# Reshaping a minibinder for 7,8-dihydroneopterin aldolase

Our target was 7,8-dihydroneopterin aldolase from Actinomycetes.

Target sequence: MSTGRTAGAGSPAGGGGPGAPRRGLDRIALRGVRARGRHGVLAHEREGGQWFVVDVVLELDTAPAAATDDLALTADYGAVARAVVGLVEGEPVALVETLAERVAALCLAQGPVQAVEVTVHKPQAPVDVPFEDVAVTVRRTRG

Starting binder: SDEDFAEFLRDLEKALKAAGILPKDFKPPSRDGGNGKEFFLEMLNYAKKSKQYKAFFALVEIQLKNFRARLRARARARARAR

The predicted pose of the binder on its target:
């Protein structure tokens, strides 16, 4: 007999049917939002810019929106995408961590969203060795 | 109503500060008796100066959706009370 509890054995995420109390959150992922930005501390970053890629996973209960087919009850991932492009293209910051924090705050401004995970990729980061990507991931919750 | 609009603007200001579009020390103009249009325009002007108008309007859209949802919930609550 296995000795440990497996993490998922008794966890009925979303399995209670309509009308049952909600126990977990669903996820909406918006991946690969690309834009040019001047974030960083080096002159060539501030002058020429580079590509950033942002992934966002929004955590919310999607059942009310699905039950009524009502766009007003779910997250607006189109507005998120436009806002992310706006932040990346806008006023530069020194740290990718700061950018990730600001994207998370923007996502949590949406009423249904309870938590968000944001990853900001900086594949052209000025790193002095061969590499494929540098990324910062943050997770933030509403309260 | 005027109170609903004031609530919307305060929520928008809070979101804009959190997203870094407004500085944390941004001060609303309305010491002299609240002008919602002036408040909104000052926030817009700040976003324009920092070249963040796309993010600003995306947050306006988000806050309008929140506001409409709140109004619908209030209307449903009144209807159920009858």
């Amino acid at each position: 007999m296995s000795t440990g509890r497996t993490a998922g054995a008794g966890s009925p995420a979303g399995g209670g049917g309509p009308g049952a109390p909600r126990r977990g959150l669903d996820r909406i992922a918006l991946r690969g939002v690309r834009a040019r930005g001047r974030h960083g501390v080096l002159a060539h970053e501030r002058e020429g810019g580079q590509w950033f890629v942002v992934d966002v996973v929004l955590e919310l209960d999607t059942a009310p929106a699905a039950a009524t087919d009502d766009l007003a009850l779910t997250a607006d991932y189109g507005a998120v995408a436009r806002a992310v492009v706006g932040l990346v293209e806008g006023e530069p910051v020194a740290l990718v961590e700061t950018l990730a924090e600001r994207v998370a705050a923007l996502c949590l401004a949406q009423g249904p969203v309870q938590a968000v995970e944001v990853t900001v990729h900086k594949p052209q980061a000025p790193v002095d060795v061969p590499f494929e990507d540098v990324a910062v991931t943050v997770r933030r919750t509403r309260g | 109503s005027d109170e609903d609009f004031a609530e919307f603007l305060r929520d928008l200001e809070k979101a804009l500060k959190a997203a870094g579009i407004l500085p944390k020390d941004f001060k609303p103009p309305s010491r002299d008796g609240g002008n919602g249009k002036e408040f909104f325009l000052e926030m817009l002007n700040y976003a324009k100066k920092s070249k963040q108008y796309k993010a600003f309007f995306a947050l306006v859209e988000i806050q309008l959706k929140n506001f409409r949802a709140r109004l619908r919930a209030r209307a449903r609550a009144r209807a159920r009370a009858r």

All structures and binding effects here were computed rather than measured, and they may be mistaken.

## 1. Q52K

We began with Q52K, and predicted affinity fell. In the binder's third helix, Gln52 had rested against target Gly90. Lysine lay against target Glu91 instead, but it also approached target Arg102, and repulsion between the two positive charges probably explains the loss. The starting sequence remained the working design.

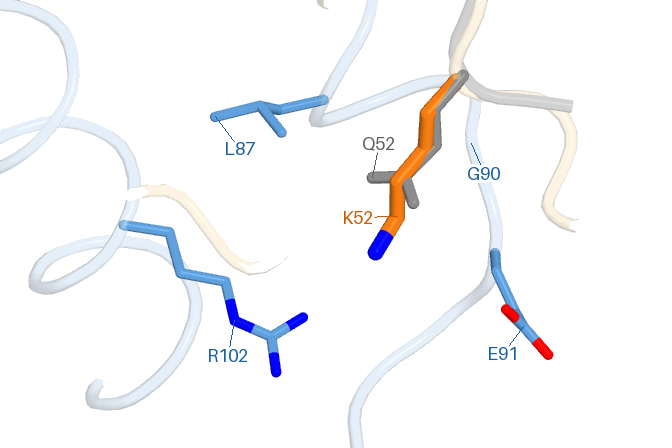
Q52K, with the old side chain in gray, the new one in orange, and target Leu87, Gly90, Glu91 and Arg102 in blue. Each close-up shows one of several predicted models, with close polar atoms joined by dashes; only those that persist from model to model count as bonds in the text.

## 2. S50K

S50K, in the second helix, left predicted affinity about the same. Serine had skimmed target Gly90 and Glu91, and lysine only brushed Glu91, forming no salt bridge despite its complementary charge. Serine stayed.

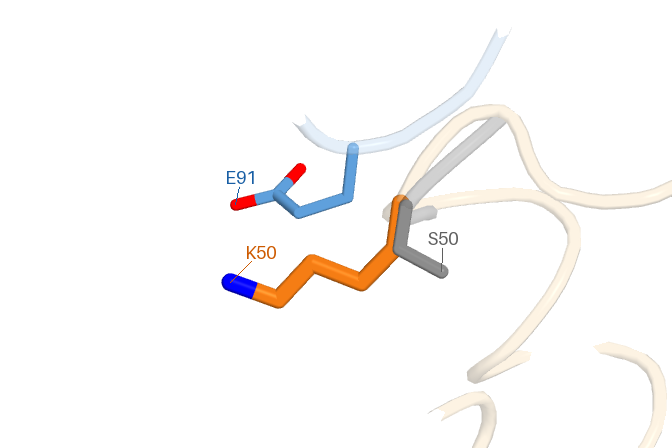
S50K beside target Glu91.

## 3. A15H

The A15H mutant outperformed the working design in silico. From the first helix, alanine had hardly reached target Ala109, whereas the larger histidine settled against it, plausibly filling some empty space. This replacement was carried forward.

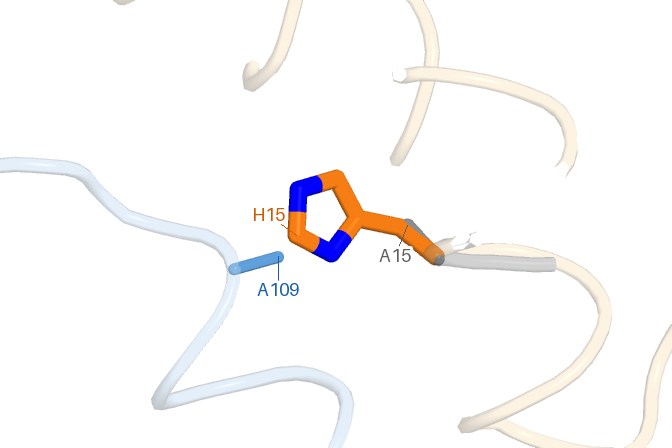
A15H beside target Ala109.

## 4. S50K

With binder His15 in place, S50K came up again, and its predicted effect was neutral. This time lysine did form a salt bridge with target Glu91, which serine had only grazed. Such a pair may gain little if both charges must shed water to meet. It was not kept.

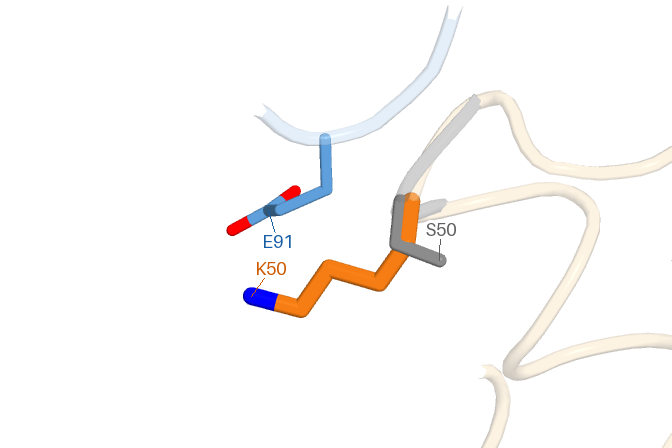
S50K and target Glu91.

## 5. K65N

Predicted affinity held roughly steady with K65N, in the third helix. Lysine had hydrogen-bonded to the backbone of target Leu71 and Thr74 while leaning on Ala72. The shorter asparagine bonded to target Asp76 instead, so one polar attachment apparently made up for another. The working design retained lysine.

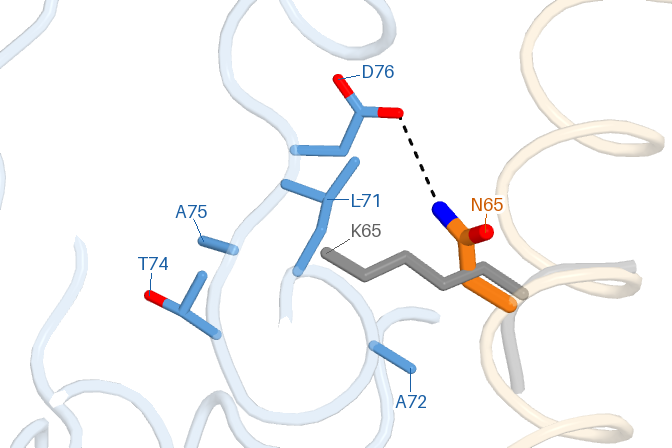
K65N among target Leu71, Ala72, Thr74 and Asp76.

## 6. A58E

A58E, also in the third helix, had a negative predicted effect and was dropped. Alanine had sat against target Ala83. Glutamate kept that contact and added a salt bridge to target Arg82, while binder Ser50 gained a backbone hydrogen bond to target Glu91. So why the loss? Perhaps confining a larger, charged group cost more than those bonds repaid.

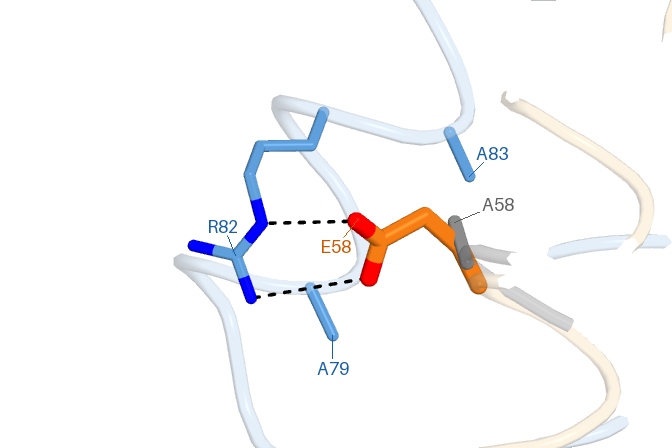
A58E facing target Ala79, Arg82 and Ala83.

## 7. K51D

The charge reversal K51D made little difference in silico and was not adopted. Lysine, in a binder loop, had only glanced off target Gly90, and aspartate was similarly loose beside target Glu89, Gly90 and Glu91. Neither seemed engaged enough for its charge to matter.

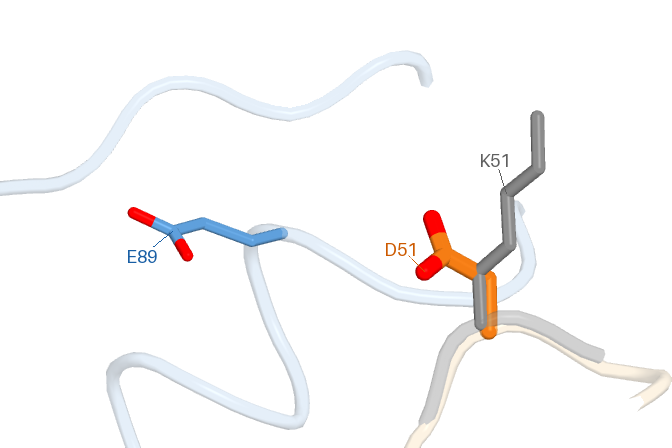
K51D near target Glu89.

## 8. S50A

The S50A mutant roughly matched the working design in silico. A faint contact with target Glu91 became a hydrogen bond between backbones, which needs no particular side chain. Meanwhile, target Leu87 lost binder Ile21 as a partner and gained binder Gln52. These shifts may have cancelled out, and serine remained.

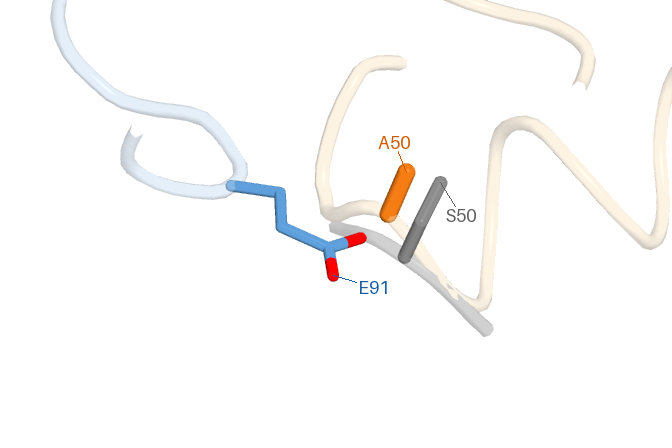
S50A next to target Glu91.

## 9. A19L

A19L, in the first helix, was expected to reduce affinity. Alanine had lain just within reach of target Leu87, Arg102, Ala105 and Leu106. Leucine pressed against the nonpolar members of that group and made a backbone hydrogen bond to Arg102, and binder Ser50 bonded to the backbone of target Glu91. However, binder Ile21 came away from target Leu87, suggesting that the added bulk displaced a neighbor. Alanine stayed.

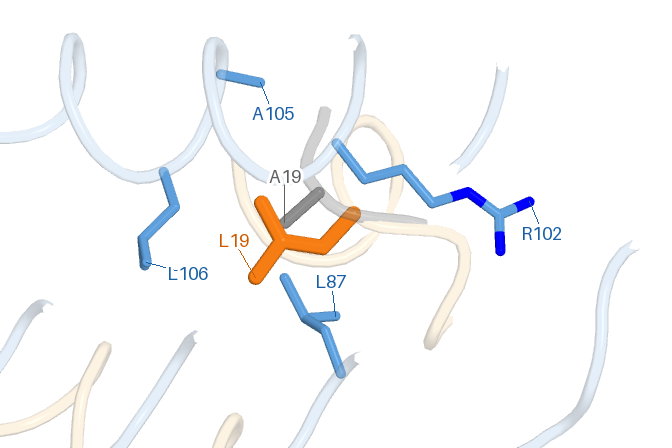
A19L among target Leu87, Arg102, Ala105 and Leu106.

## 10. R72S

With R72S, predicted affinity hardly moved. Arginine, far along the third helix, had only skirted target Asp70 and Ala72, and serine made no lasting contact. There was apparently little to lose, and the working design was unchanged.

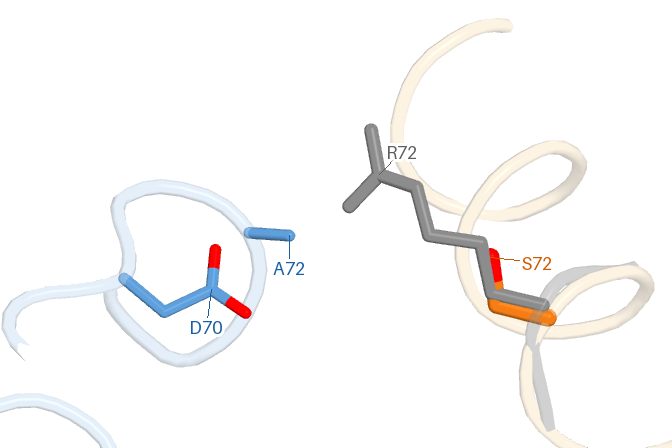
R72S with target Asp70 and Ala72.

## 11. K54W

The K54W mutant underperformed in silico and was set aside. Lysine, in the third helix, had formed a salt bridge with target Glu89. Tryptophan gave that up and merely grazed target Arg82 and Gly86. Binder Ala55 gained contact with target Ala83, while binder Ile62 lost target Ala79. The missing charge pair was the likeliest cause.

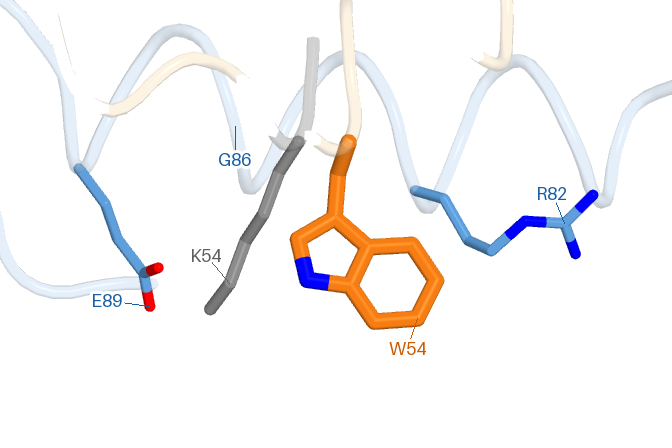
K54W near target Arg82, Gly86 and Glu89.

## 12. R72Y

R72Y had no clear predicted effect and was not retained. Arginine's light touch on target Asp70 and Ala72 disappeared, and tyrosine found no stable partner. Binder Ser50 gained a backbone hydrogen bond to target Glu91, without evident benefit.

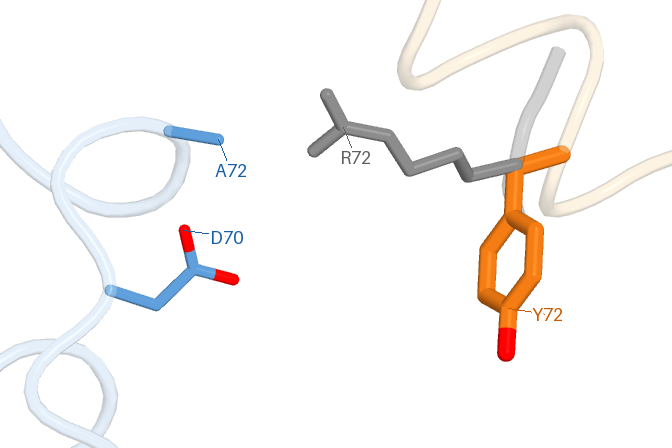
R72Y with target Asp70 and Ala72.

## 13. K65F

With K65F, predicted affinity fell sharply. Phenylalanine lay against target Leu71 and Asp76, but its ring could not reproduce lysine's hydrogen bonds to the backbone of target Leu71 and Thr74. Recall that asparagine, which still made a hydrogen bond, was tolerated. The position seemed to need a polar group, and lysine stayed.

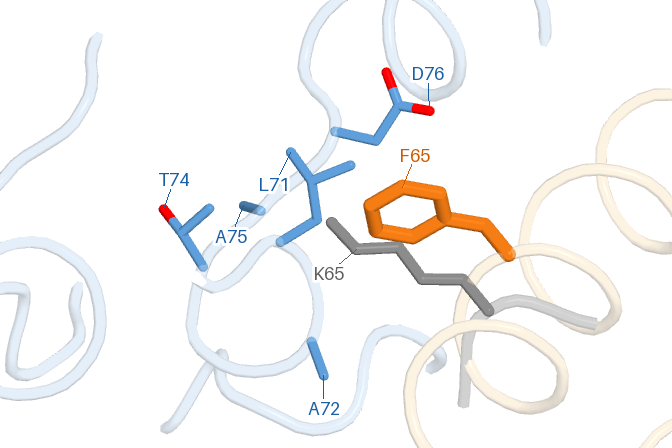
K65F among target Leu71, Ala72, Thr74 and Asp76.

## 14. A55R

The predicted effect of A55R was strongly negative, and it was discarded. Alanine, in the third helix, had nestled against target Gly86 and Leu87. Glycine lets a partner helix come very close, which probably left no room for arginine. The mutant could not be placed reliably on the target, so its contacts were unknown.

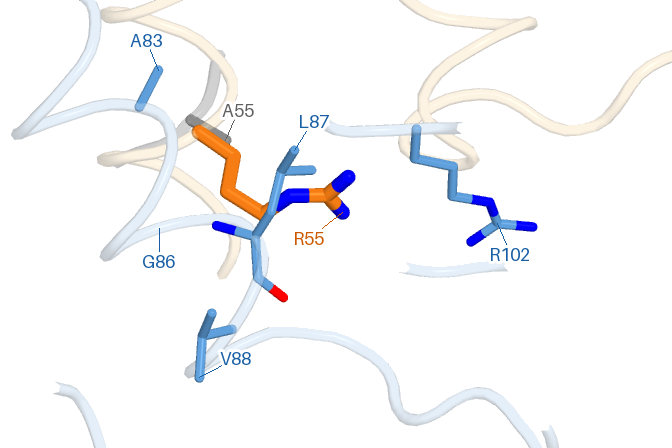
A55R overlaid on the earlier design's pose, with target Ala83, Gly86, Leu87, Val88 and Arg102.

## 15. A58S

A58S was expected to reduce affinity, so alanine remained. Both side chains sat against target Ala83, and the contacts alone did not explain the difference. Taken with the glutamate result, it suggested that this spot disfavored polar groups, even small ones.

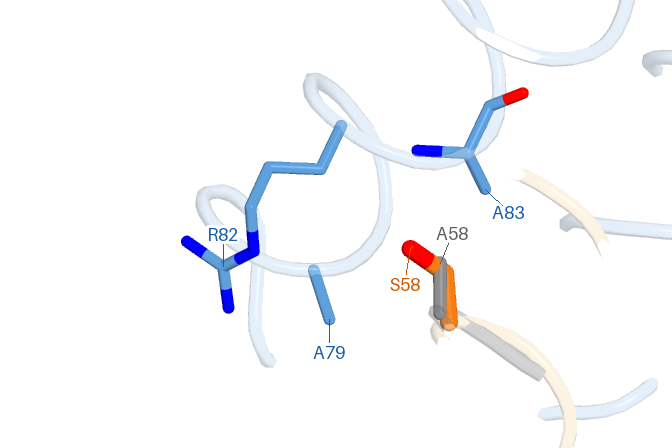
A58S facing target Ala79, Arg82 and Ala83.

## 16. A55H

A55H underperformed by a wide margin in silico and was rejected. Alanine's close fit against target Gly86 and Leu87 gave way to a complex too uncertain to interpret. Histidine and arginine differ in shape and charge, so size was the likely shared problem.

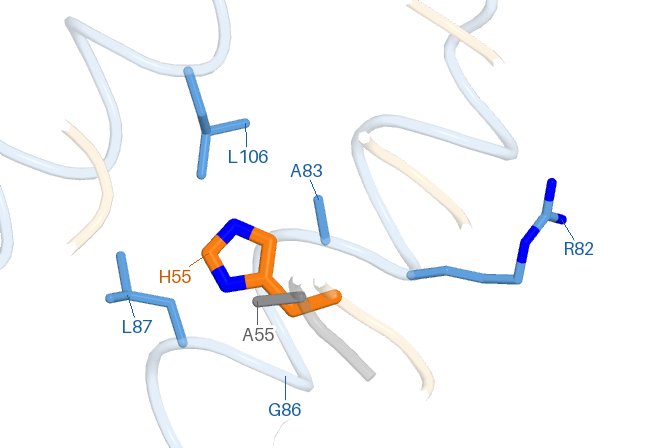
A55H with target Arg82, Ala83, Gly86, Leu87 and Leu106.

## 17. A19Q

Predicted affinity fell steeply with A19Q, which was not kept. Alanine had sat lightly beside target Leu87, Arg102, Ala105 and Leu106, but glutamine yielded no trustworthy binding arrangement. Leucine had already hinted at limited room, and bringing a polar amide to this mostly nonpolar patch may have compounded the crowding.

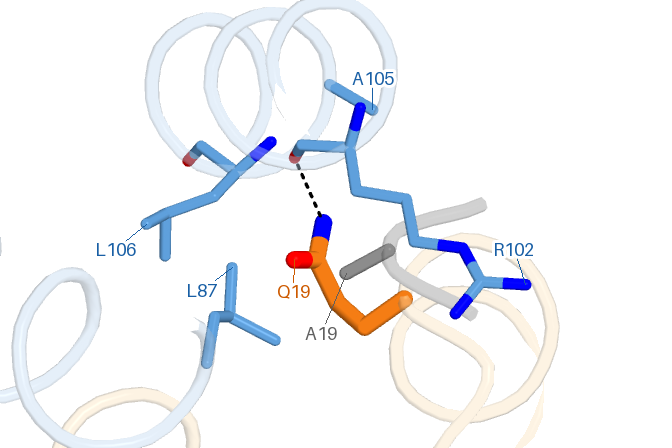
A19Q with target Leu87, Arg102, Ala105 and Leu106.

## 18. N66L

N66L, in the third helix, had a negative predicted effect. Asparagine had hydrogen-bonded to the backbone of target Ala109 and Gly111 and rested on Gln110. Leucine, similar in size, still touched Gln110 and Gly111 but lacked the amide for those bonds, which probably explains the drop. Binder Ile62 also lost contact with target Ala109. Asparagine stayed.

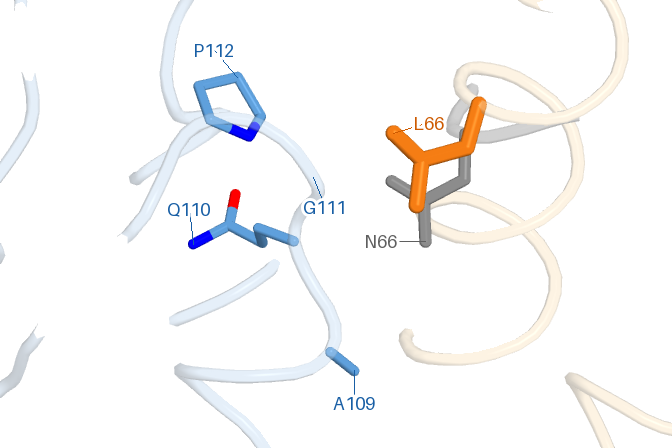
N66L beside target Ala109, Gln110, Gly111 and Pro112.

## 19. Q52F

With Q52F, predicted affinity rose. Glutamine had lain against target Gly90 and Glu91; phenylalanine kept both and reached target Leu87 as well. Binder Ser50 also gained the backbone bond to target Glu91, though that had appeared before without a benefit. The likelier explanation was a nonpolar ring meeting leucine, free of the repulsion that lysine had brought here. The replacement joined the working design.

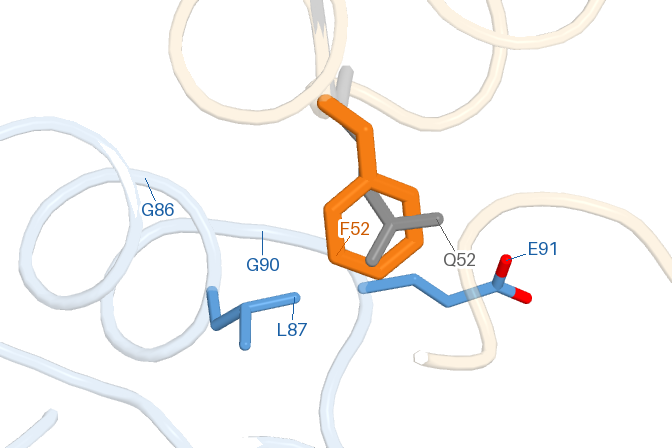
Q52F with target Gly86, Leu87, Gly90 and Glu91.

## What this target wants from a binder

The best design carried A15H and Q52F. It far outperformed the starting binder in silico, and its interface was modelled with confidence.

Final binder: SDEDFAEFLRDLEKHLKAAGILPKDFKPPSRDGGNGKEFFLEMLNYAKKSKFYKAFFALVEIQLKNFRARLRARARARARAR

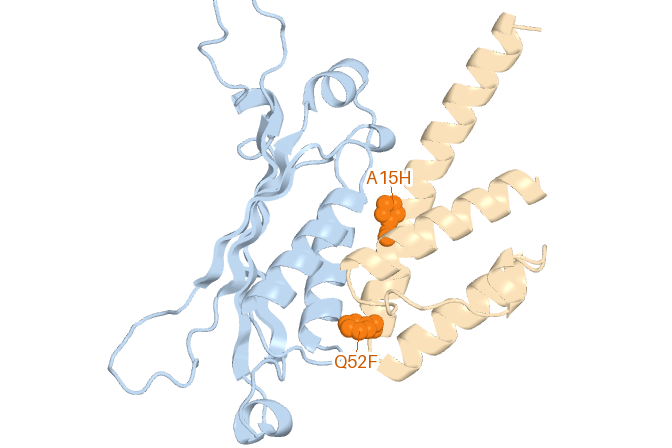
The whole final complex, with the target pale blue, the binder pale orange, and binder His15 and Phe52 as orange spheres.

So what should we take away? The predictions favored an interface carried by the binder's third helix, with small nonpolar side chains at its center: Ala55 against target Gly86 and Leu87, and Ala58 against target Ala83. Binder Ala19 was also best left small. Binder Ile21, Leu59 and Ile62 supplied hydrophobic contacts, although they were never varied. Rings were favored where they could extend contact, with binder His15 on target Ala109 and binder Phe52 on target Leu87.

Around that center, the predictions favored polar anchors: a positive side chain at binder position 54 for target Glu89, and hydrogen-bond donors at 65 and 66 for nearby target groups, chiefly backbone. Binder positions 50, 51 and 72 were indifferent to the replacements tried. The things to avoid, by these predictions, were bulk at binder positions 19 and 55, polarity at 58, positive charge at 52, and trading a polar anchor for a hydrophobic side chain.